# Reading side-chain changes in a minibinder for Cas2

The target was the CRISPR-associated endoribonuclease Cas2 from Endozoicomonadaceae. Its site consisted mainly of β-strands, with adjoining loops and part of a helix, and presented a mixture of nonpolar, polar and charged side chains.

Target sequence: MGTRDEMLAAYDVTNNKNRNKLVDQLKDLGLVPIQKSVMWGYLSKAEQSAVMRIYEELLEKTDRAFLIRANLTKQLNKFAGTVPTDIKEPQAYDIL

The starting binder, a helical protein of 69 residues: SEEEEEYYQYVAARFFLLMNEAGVDPDVEFDIAGLLAEGLFKEAYEKFGDKLPPEILKLLREAIAEQES

Co-folded model of the target and the binder:
């Protein structure tokens, strides 16, 4: 079993049906919504690849999305002063 | 380096969450996040700074200053 990375997934998907499918599939991988059109969680490398394939399948030409390593729960302690430090850690029940 | 890339992605994530919560235009959010993830903080400020709320713009200027120190 590989390590999991803390990931932030964001998307701007116009088609409602495609957006609903995207959200459902990201939830199946363990991601949780933390803001409008933003999901967060811990993904293995294989699961990260799965997100990218889901994007390829469901996004249309004018849609946008990304998946980045966020380290929101760790990086505040490592890189103080150059990044907003007053953003609270994401919690699913506090958002949406 | 790997450490720099991790830092840039972290900055991009933090600013995206701030901009998204503030209701910034989605296209601007994605464009800025992309530039920040590549370490191009000054370019993000120069191209899109006038589209950011003042409190976020202040934080971006601080990030640029830290990067250049």
């Amino acid at each position: 079993m590989g390590t999991r990375d803390e990931m932030l997934a964001a998307y701007d998907v116009t088609n409602n049906k495609n957006r609903n499918k995207l959200v459902d599939q990201l939830k199946d991988l363990g991601l949780v919504p933390i803001q409008k059109s933003v999901m967060w969680g811990y993904l293995s490398k294989a699961e990260q690849s799965a997100v990218m394939r889901i994007y390829e399948e469901l996004l249309e030409k004018t849609d946008r999305a990304f998946l980045i390593r966020a380290n929101l729960t760790k990086q505040l302690n490592k890189f103080a002063g150059t990044v907003p430090t007053d953003i609270k850690e994401p919690q699913a029940y506090d958002i949406l | 380096s790997e450490e720099e890339e991790e830092y840039y992605q972290y900055v991009a994530a933090r600013f995206f969450l701030l901009m998204n919560e503030a209701g910034v235009d989605p296209d601007v959010e994605f464009d800025i996040a992309g530039l920040l993830a590549e370490g191009l903080f000054k370019e993000a400020y120069e191209k899109f700074g006038d589209k950011l709320p003042p409190e976020i713009l202040k934080l971006l200027r601080e990030a640029i200053a830290e990067q250049e120190s």

All structures and outcomes here were predicted computationally, and none was tested by experiment. Each round made one substitution in the best binder so far, called the working design, and compared the variant with it.

## Round 1: F16Y

Replacing Phe16 in the binder's first helix with tyrosine was predicted to be highly damaging. Both rings lay against target Ala10, Val38 and Phe66, but contacts elsewhere disappeared, including hydrogen bonds to target Leu72 and Arg64. Tyrosine adds only a hydroxyl, which this nonpolar patch probably could not accommodate or supply with a partner. Phe16 stayed.

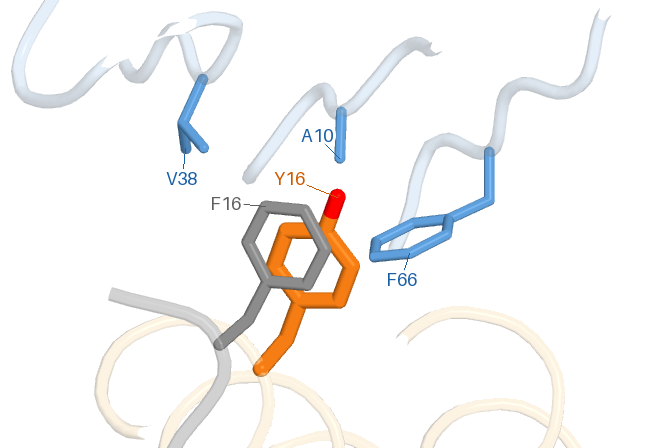
F16Y beside target Ala10, Val38 and Phe66, with the old side chain gray, the new one orange and target residues blue. In every panel, a dashed line is a polar contact in that particular model; a bond that most other predictions lack is treated as absent in the text.

## Round 2: L17V

With valine in place of Leu17 in helix 1, the binder greatly underperformed in silico. Leucine had touched target Leu8, Gln35 and Leu72 while its backbone hydrogen-bonded to Gln35. The variant could not be placed reliably and was dropped. Valine is shorter and branches nearer the backbone, so it may have fitted this space poorly.

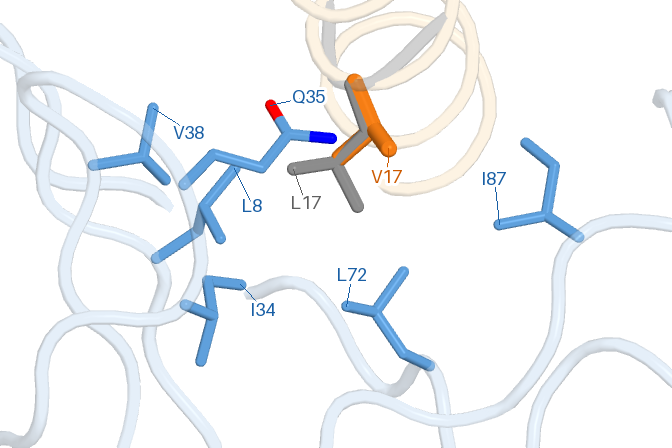
L17V overlaid on the earlier pose, near target Leu8, Gln35 and Leu72.

## Round 3: A13M

Changing Ala13 of helix 1 to methionine made the modelled interface deteriorate sharply. The alanine methyl had rested on target Ala70, whereas methionine yielded no dependable complex. A helix lying this close to its partner probably left little room for a long side chain, and alanine was retained.

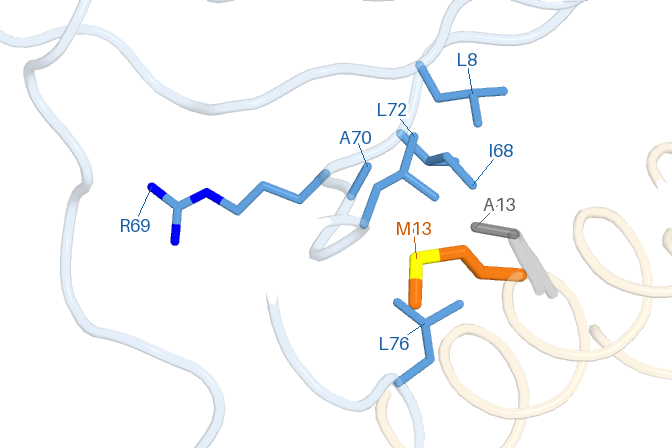
A13M among target Leu8, Ile68, Ala70 and Leu72.

## Round 4: F30H

Histidine at binder position 30, in helix 2, was far inferior by the score. Phe30 had covered target Ala10, Tyr11 and Asp12 along with Arg64, Ala65 and Phe66, bridging neighboring strand segments. With histidine, the binder's position became uncertain. The smaller, more polar ring presumably could not reproduce that broad packing, and phenylalanine stayed.

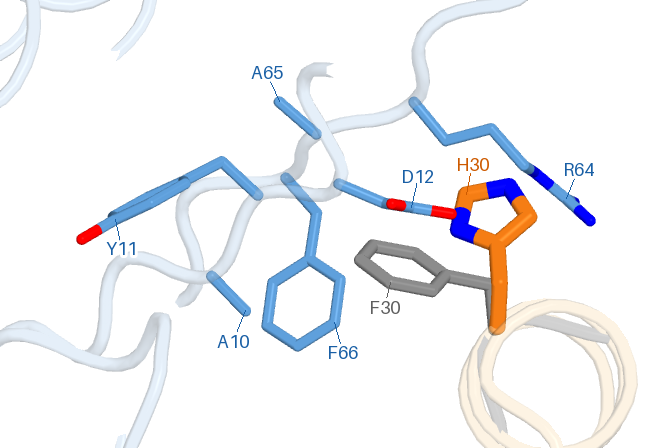
F30H superimposed on the earlier pose, with target Ala10 to Asp12 and Arg64 to Phe66.

## Round 5: E6D

Shortening Glu6, early in helix 1, to aspartate was predicted to weaken binding greatly. Glutamate had formed salt bridges with target Arg69 and Lys78 and a hydrogen bond with Asn71. Aspartate preserved the charge yet gave no trustworthy arrangement, suggesting that reach mattered, or perhaps aspartate's poorer fit in helices. The starting sequence remained the working design.

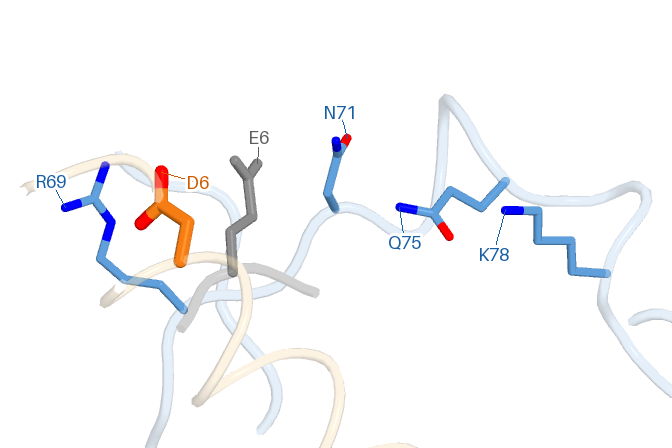
E6D near target Arg69, Asn71 and Lys78.

## Round 6: P26T

When threonine replaced Pro26 in helix 2, the modelled interface improved. Proline had only grazed target Asp12, while threonine settled against it, and a small polar side chain plausibly suited that charged neighbor. Elsewhere, binder Glu6 gained packing with target Asn71, although binder Arg14 lost its hydrogen bond to target Leu72 and binder Leu17 its packing there. P26T entered the working design.

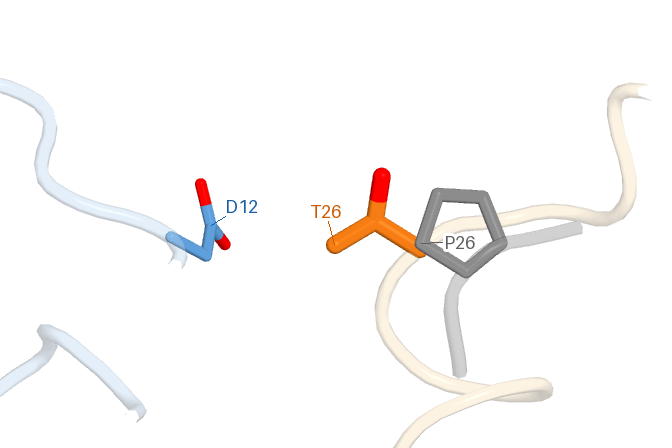
P26T next to target Asp12.

## Round 7: L17V

Valine at binder position 17, now alongside Thr26, was predicted to be severely damaging. It kept the contact with target Leu8 and the backbone hydrogen bond to Gln35, but lost leucine's packing against Gln35. Binder Asn20 also lost its hydrogen bond to that residue. The change in shape seemed to disturb a neighboring interaction too, and leucine was kept.

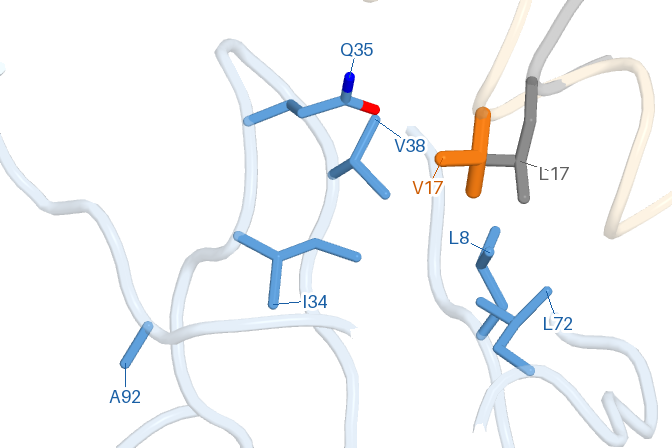
L17V with target Leu8, Ile34, Gln35 and Val38.

## Round 8: L59R

Arginine in place of Leu59, in helix 4, was predicted to be tolerated, with no clear gain. Leucine had made no lasting contact, whereas arginine reached target Pro84 and formed a salt bridge with Asp86. The binder also shifted, bringing its Glu3 into a salt bridge with target Lys78. Exposed charge pairs often barely repay the cost of shedding water, which may explain the tie. The substitution was not carried forward.

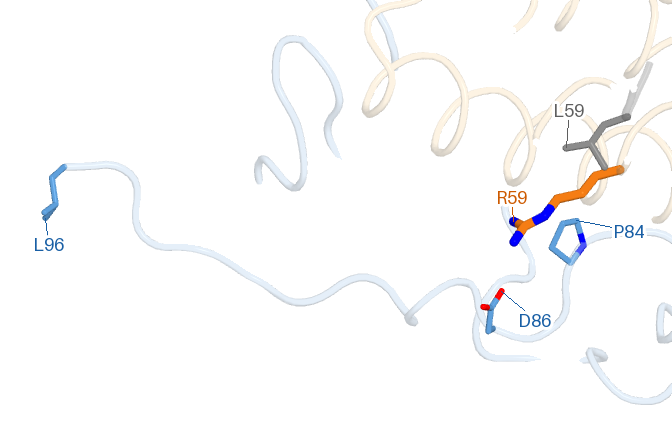
L59R near target Pro84, Asp86 and Leu96.

## Round 9: L18V

Exchanging Leu18 of helix 1 for valine left the design about level by the score. Valine met target Pro84, where leucine had lacked a steady partner. Binder Leu17 gained contacts with target Leu72 and Ile87, while packing on target Asn71 and Gln75 was lost. These changes may have offset each other, and Leu18 remained.

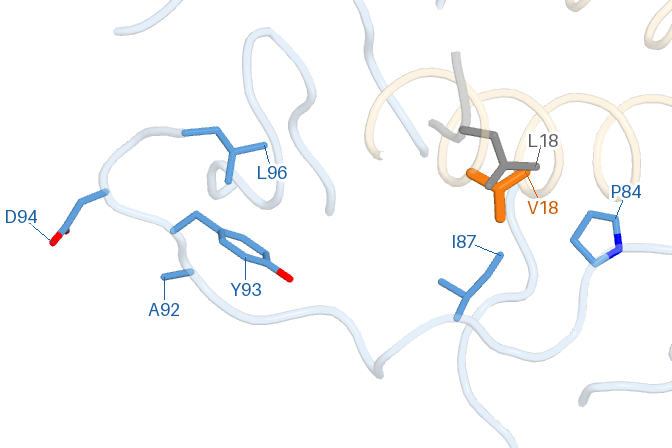
L18V alongside target Pro84, Ile87 and Ala92.

## Round 10: F30L

The binder with leucine instead of Phe30 underperformed badly in silico and was set aside. No convincing complex emerged once the ring spanning the target strands around Ala10 and Phe66 was gone. Taken with histidine, this suggested that neither hydrophobicity nor a ring alone sufficed: the surface seemed to need a broad, flat, nonpolar group.

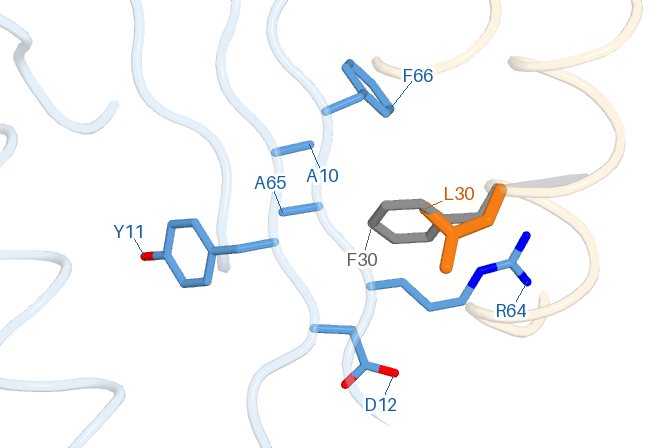
L30 of the F30L variant laid onto the earlier pose, facing target Ala10 to Asp12 and Arg64 to Phe66.

## Round 11: L17I

Swapping binder Leu17 for its isomer isoleucine gave a design far inferior by the score. Isoleucine preserved the interactions with target Leu8 and Gln35 and even added Leu72, so the contacts did not explain the result. Like valine, it branches at the β-carbon, which may have been unfavorable within the helix. Leucine stayed.

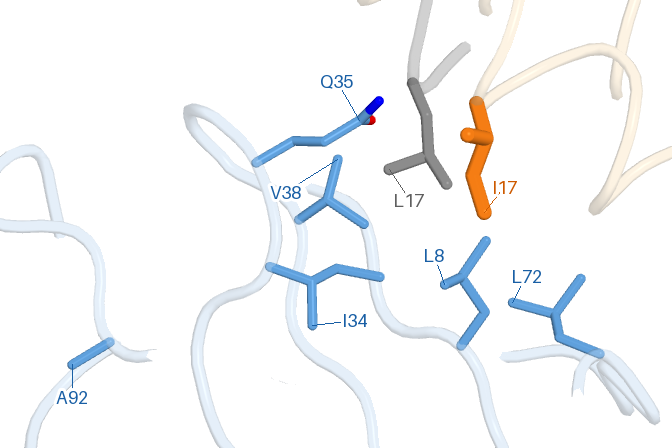
L17I amid target Leu8, Gln35 and Leu72.

## Round 12: A13K

Lysine at binder position 13 was predicted to weaken binding severely. In the working design, Ala13 nestled among target Leu8, Ile68 and Ala70, but the lysine variant found no well-defined placement and was discarded. It probably brought both excess bulk and an unpaired charge into a tight, nonpolar space.

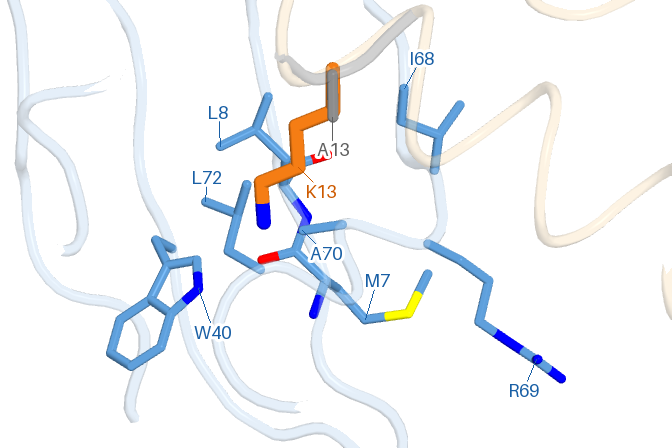
A13K overlaid on the earlier pose, among target Leu8, Ile68 and Ala70.

## Round 13: L17A

Trimming binder Leu17 to alanine caused the modelled interface to deteriorate greatly. Leucine had leaned on target Leu8 and Gln35, and without it the docking was unreliable. Alanine is very comfortable in helices, so lost packing was a likelier cause than a disturbed helix. The working design was unchanged.

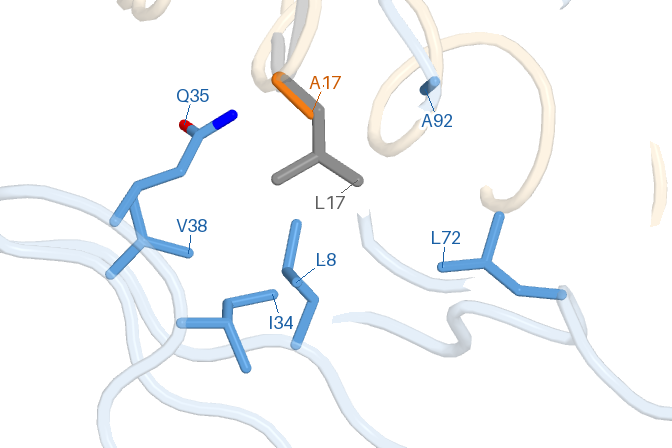
L17A placed on the earlier pose, beside target Leu8, Ile34 and Gln35.

## Round 14: E66D

Aspartate for Glu66, in the binder's fourth helix, made no appreciable difference in silico. Glutamate had merely brushed target Thr82, and aspartate had no consistent partner. A salt bridge appeared between binder Glu6 and target Arg69 without evident benefit. The shortening that had been costly at position 6 seemed harmless at the periphery, but was not adopted.

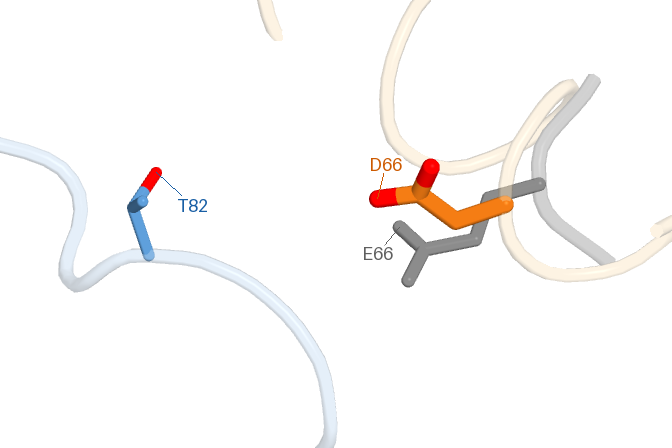
E66D near target Thr82.

## Round 15: L17S

Serine in place of binder Leu17 was predicted to be very damaging. The packing on target Leu8 and Gln35 gave way to a complex too uncertain to interpret. Being small and polar, serine presumably could not replace leucine's hydrocarbon surface, and it was rejected.

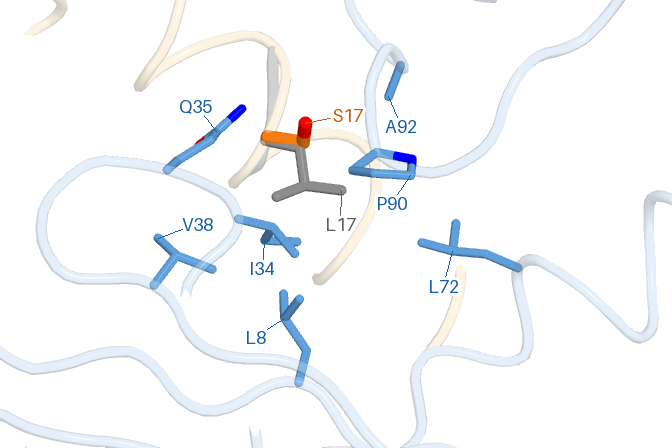
L17S superimposed on the earlier pose, with target Leu8, Gln35 and Val38.

## Round 16: A13Y

Putting tyrosine at binder position 13 made the design underperform by a wide margin in silico. Alanine had fitted against target Leu8, Ile68 and Ala70, while tyrosine left the binding geometry unresolved. Methionine, lysine and tyrosine differ chemically but are all much larger than alanine, pointing to crowding as the shared problem. Ala13 stayed.

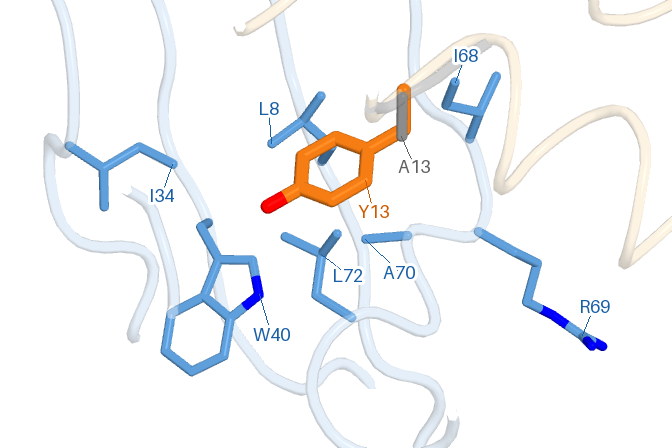
A13Y laid onto the earlier pose, near target Leu8, Trp40, Ile68 and Ala70.

## Round 17: Y10E

Converting Tyr10 of helix 1 to glutamate was predicted to be advantageous. Tyrosine had lain against target Asn71, Leu72 and Gln75; glutamate contacted Ala70 and Asn71 as the binder shifted. Binder Glu6 traded its contacts with target Asn71 for packing and a salt bridge with Arg69, and binder Leu17 regained target Leu72. Glu10 formed no salt bridge itself, so the benefit may have come from this reseating. Y10E joined the working design.

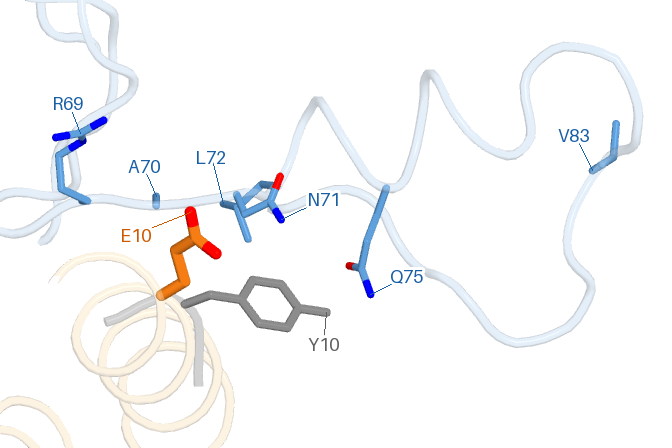
Y10E beside target Ala70, Asn71, Leu72 and Gln75.

## Round 18: E21Q

Glutamine in place of Glu21, in helix 1, was predicted to be neutral. Both side chains only skimmed target Gln35, suggesting that the charge here contributed little. The working design kept glutamate.

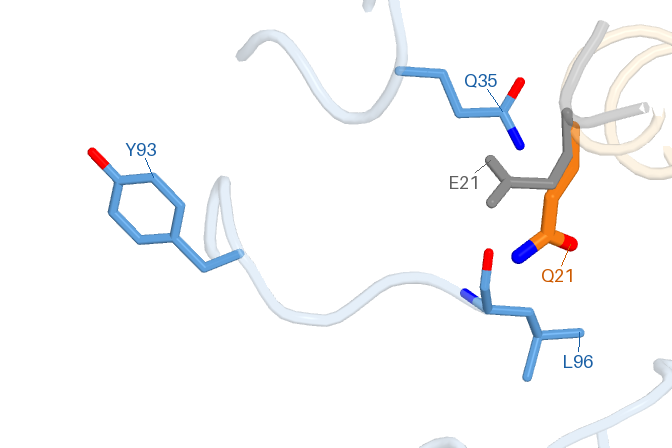
E21Q with target Gln35, Tyr93 and Leu96.

## Round 19: E6Y

Tyrosine at binder position 6 came out roughly even with the working design by the score. It kept glutamate's packing on target Arg69 but gave up the salt bridge, and the binder moved so that its Arg14 met target Gln75. Set beside E6D, this hinted that reach mattered more than charge, although the two were tested in different backgrounds. Glu6 was retained.

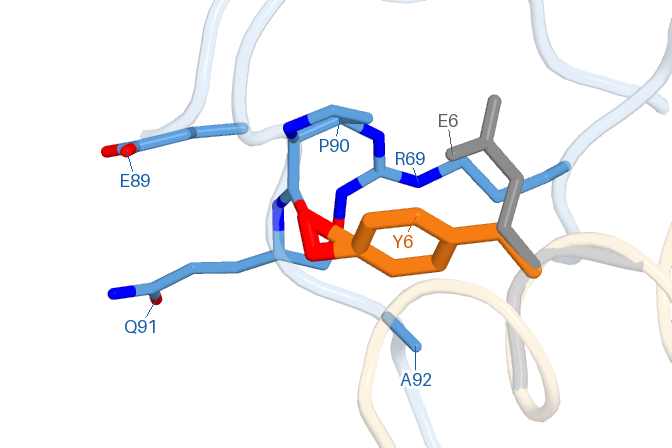
E6Y with the old binder laid onto the new pose, near target Arg69 and Glu89 to Ala92.

## The final design and what the target favors

The best design was that of round 17. It carried P26T and Y10E, was superior to the start by the score, and had a confidently predicted interface.

Final sequence: SEEEEEYYQEVAARFFLLMNEAGVDTDVEFDIAGLLAEGLFKEAYEKFGDKLPPEILKLLREAIAEQES

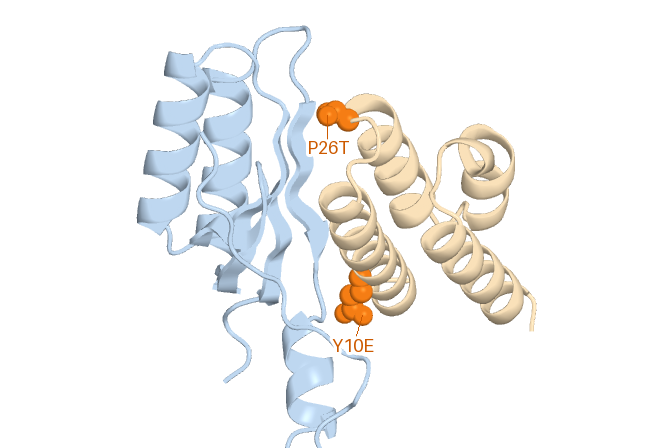
The whole final complex, with the target pale blue, the binder pale orange and the side chains changed by Y10E and P26T as orange spheres.

The predictions favored a closely fitted nonpolar core on the binder's first two helices. It comprised a tiny Ala13 against target Leu8, Ile68 and Ala70; Phe16 on target Ala10, Val38 and Phe66; Leu17 against target Leu8, Ile34, Gln35 and Leu72; and the broad ring of Phe30 across the strands.

Around that core, they favored binder Thr26 beside target Asp12, binder Glu10 beside target Ala70 and Asn71, and a side chain at position 6 long enough to reach target Arg69. Binder Gln9 and Asn20 supplied hydrogen bonds, and binder Asp27 and Asp31 paired with target Arg64, though none of these was varied.

The changes to avoid, by these predictions, were bulk at position 13, a ring hydroxyl at 16, smaller or β-branched residues at 17, smaller or more polar groups at 30, and aspartate at 6. Extra peripheral contacts from positions 18 and 59 brought no clear predicted gain.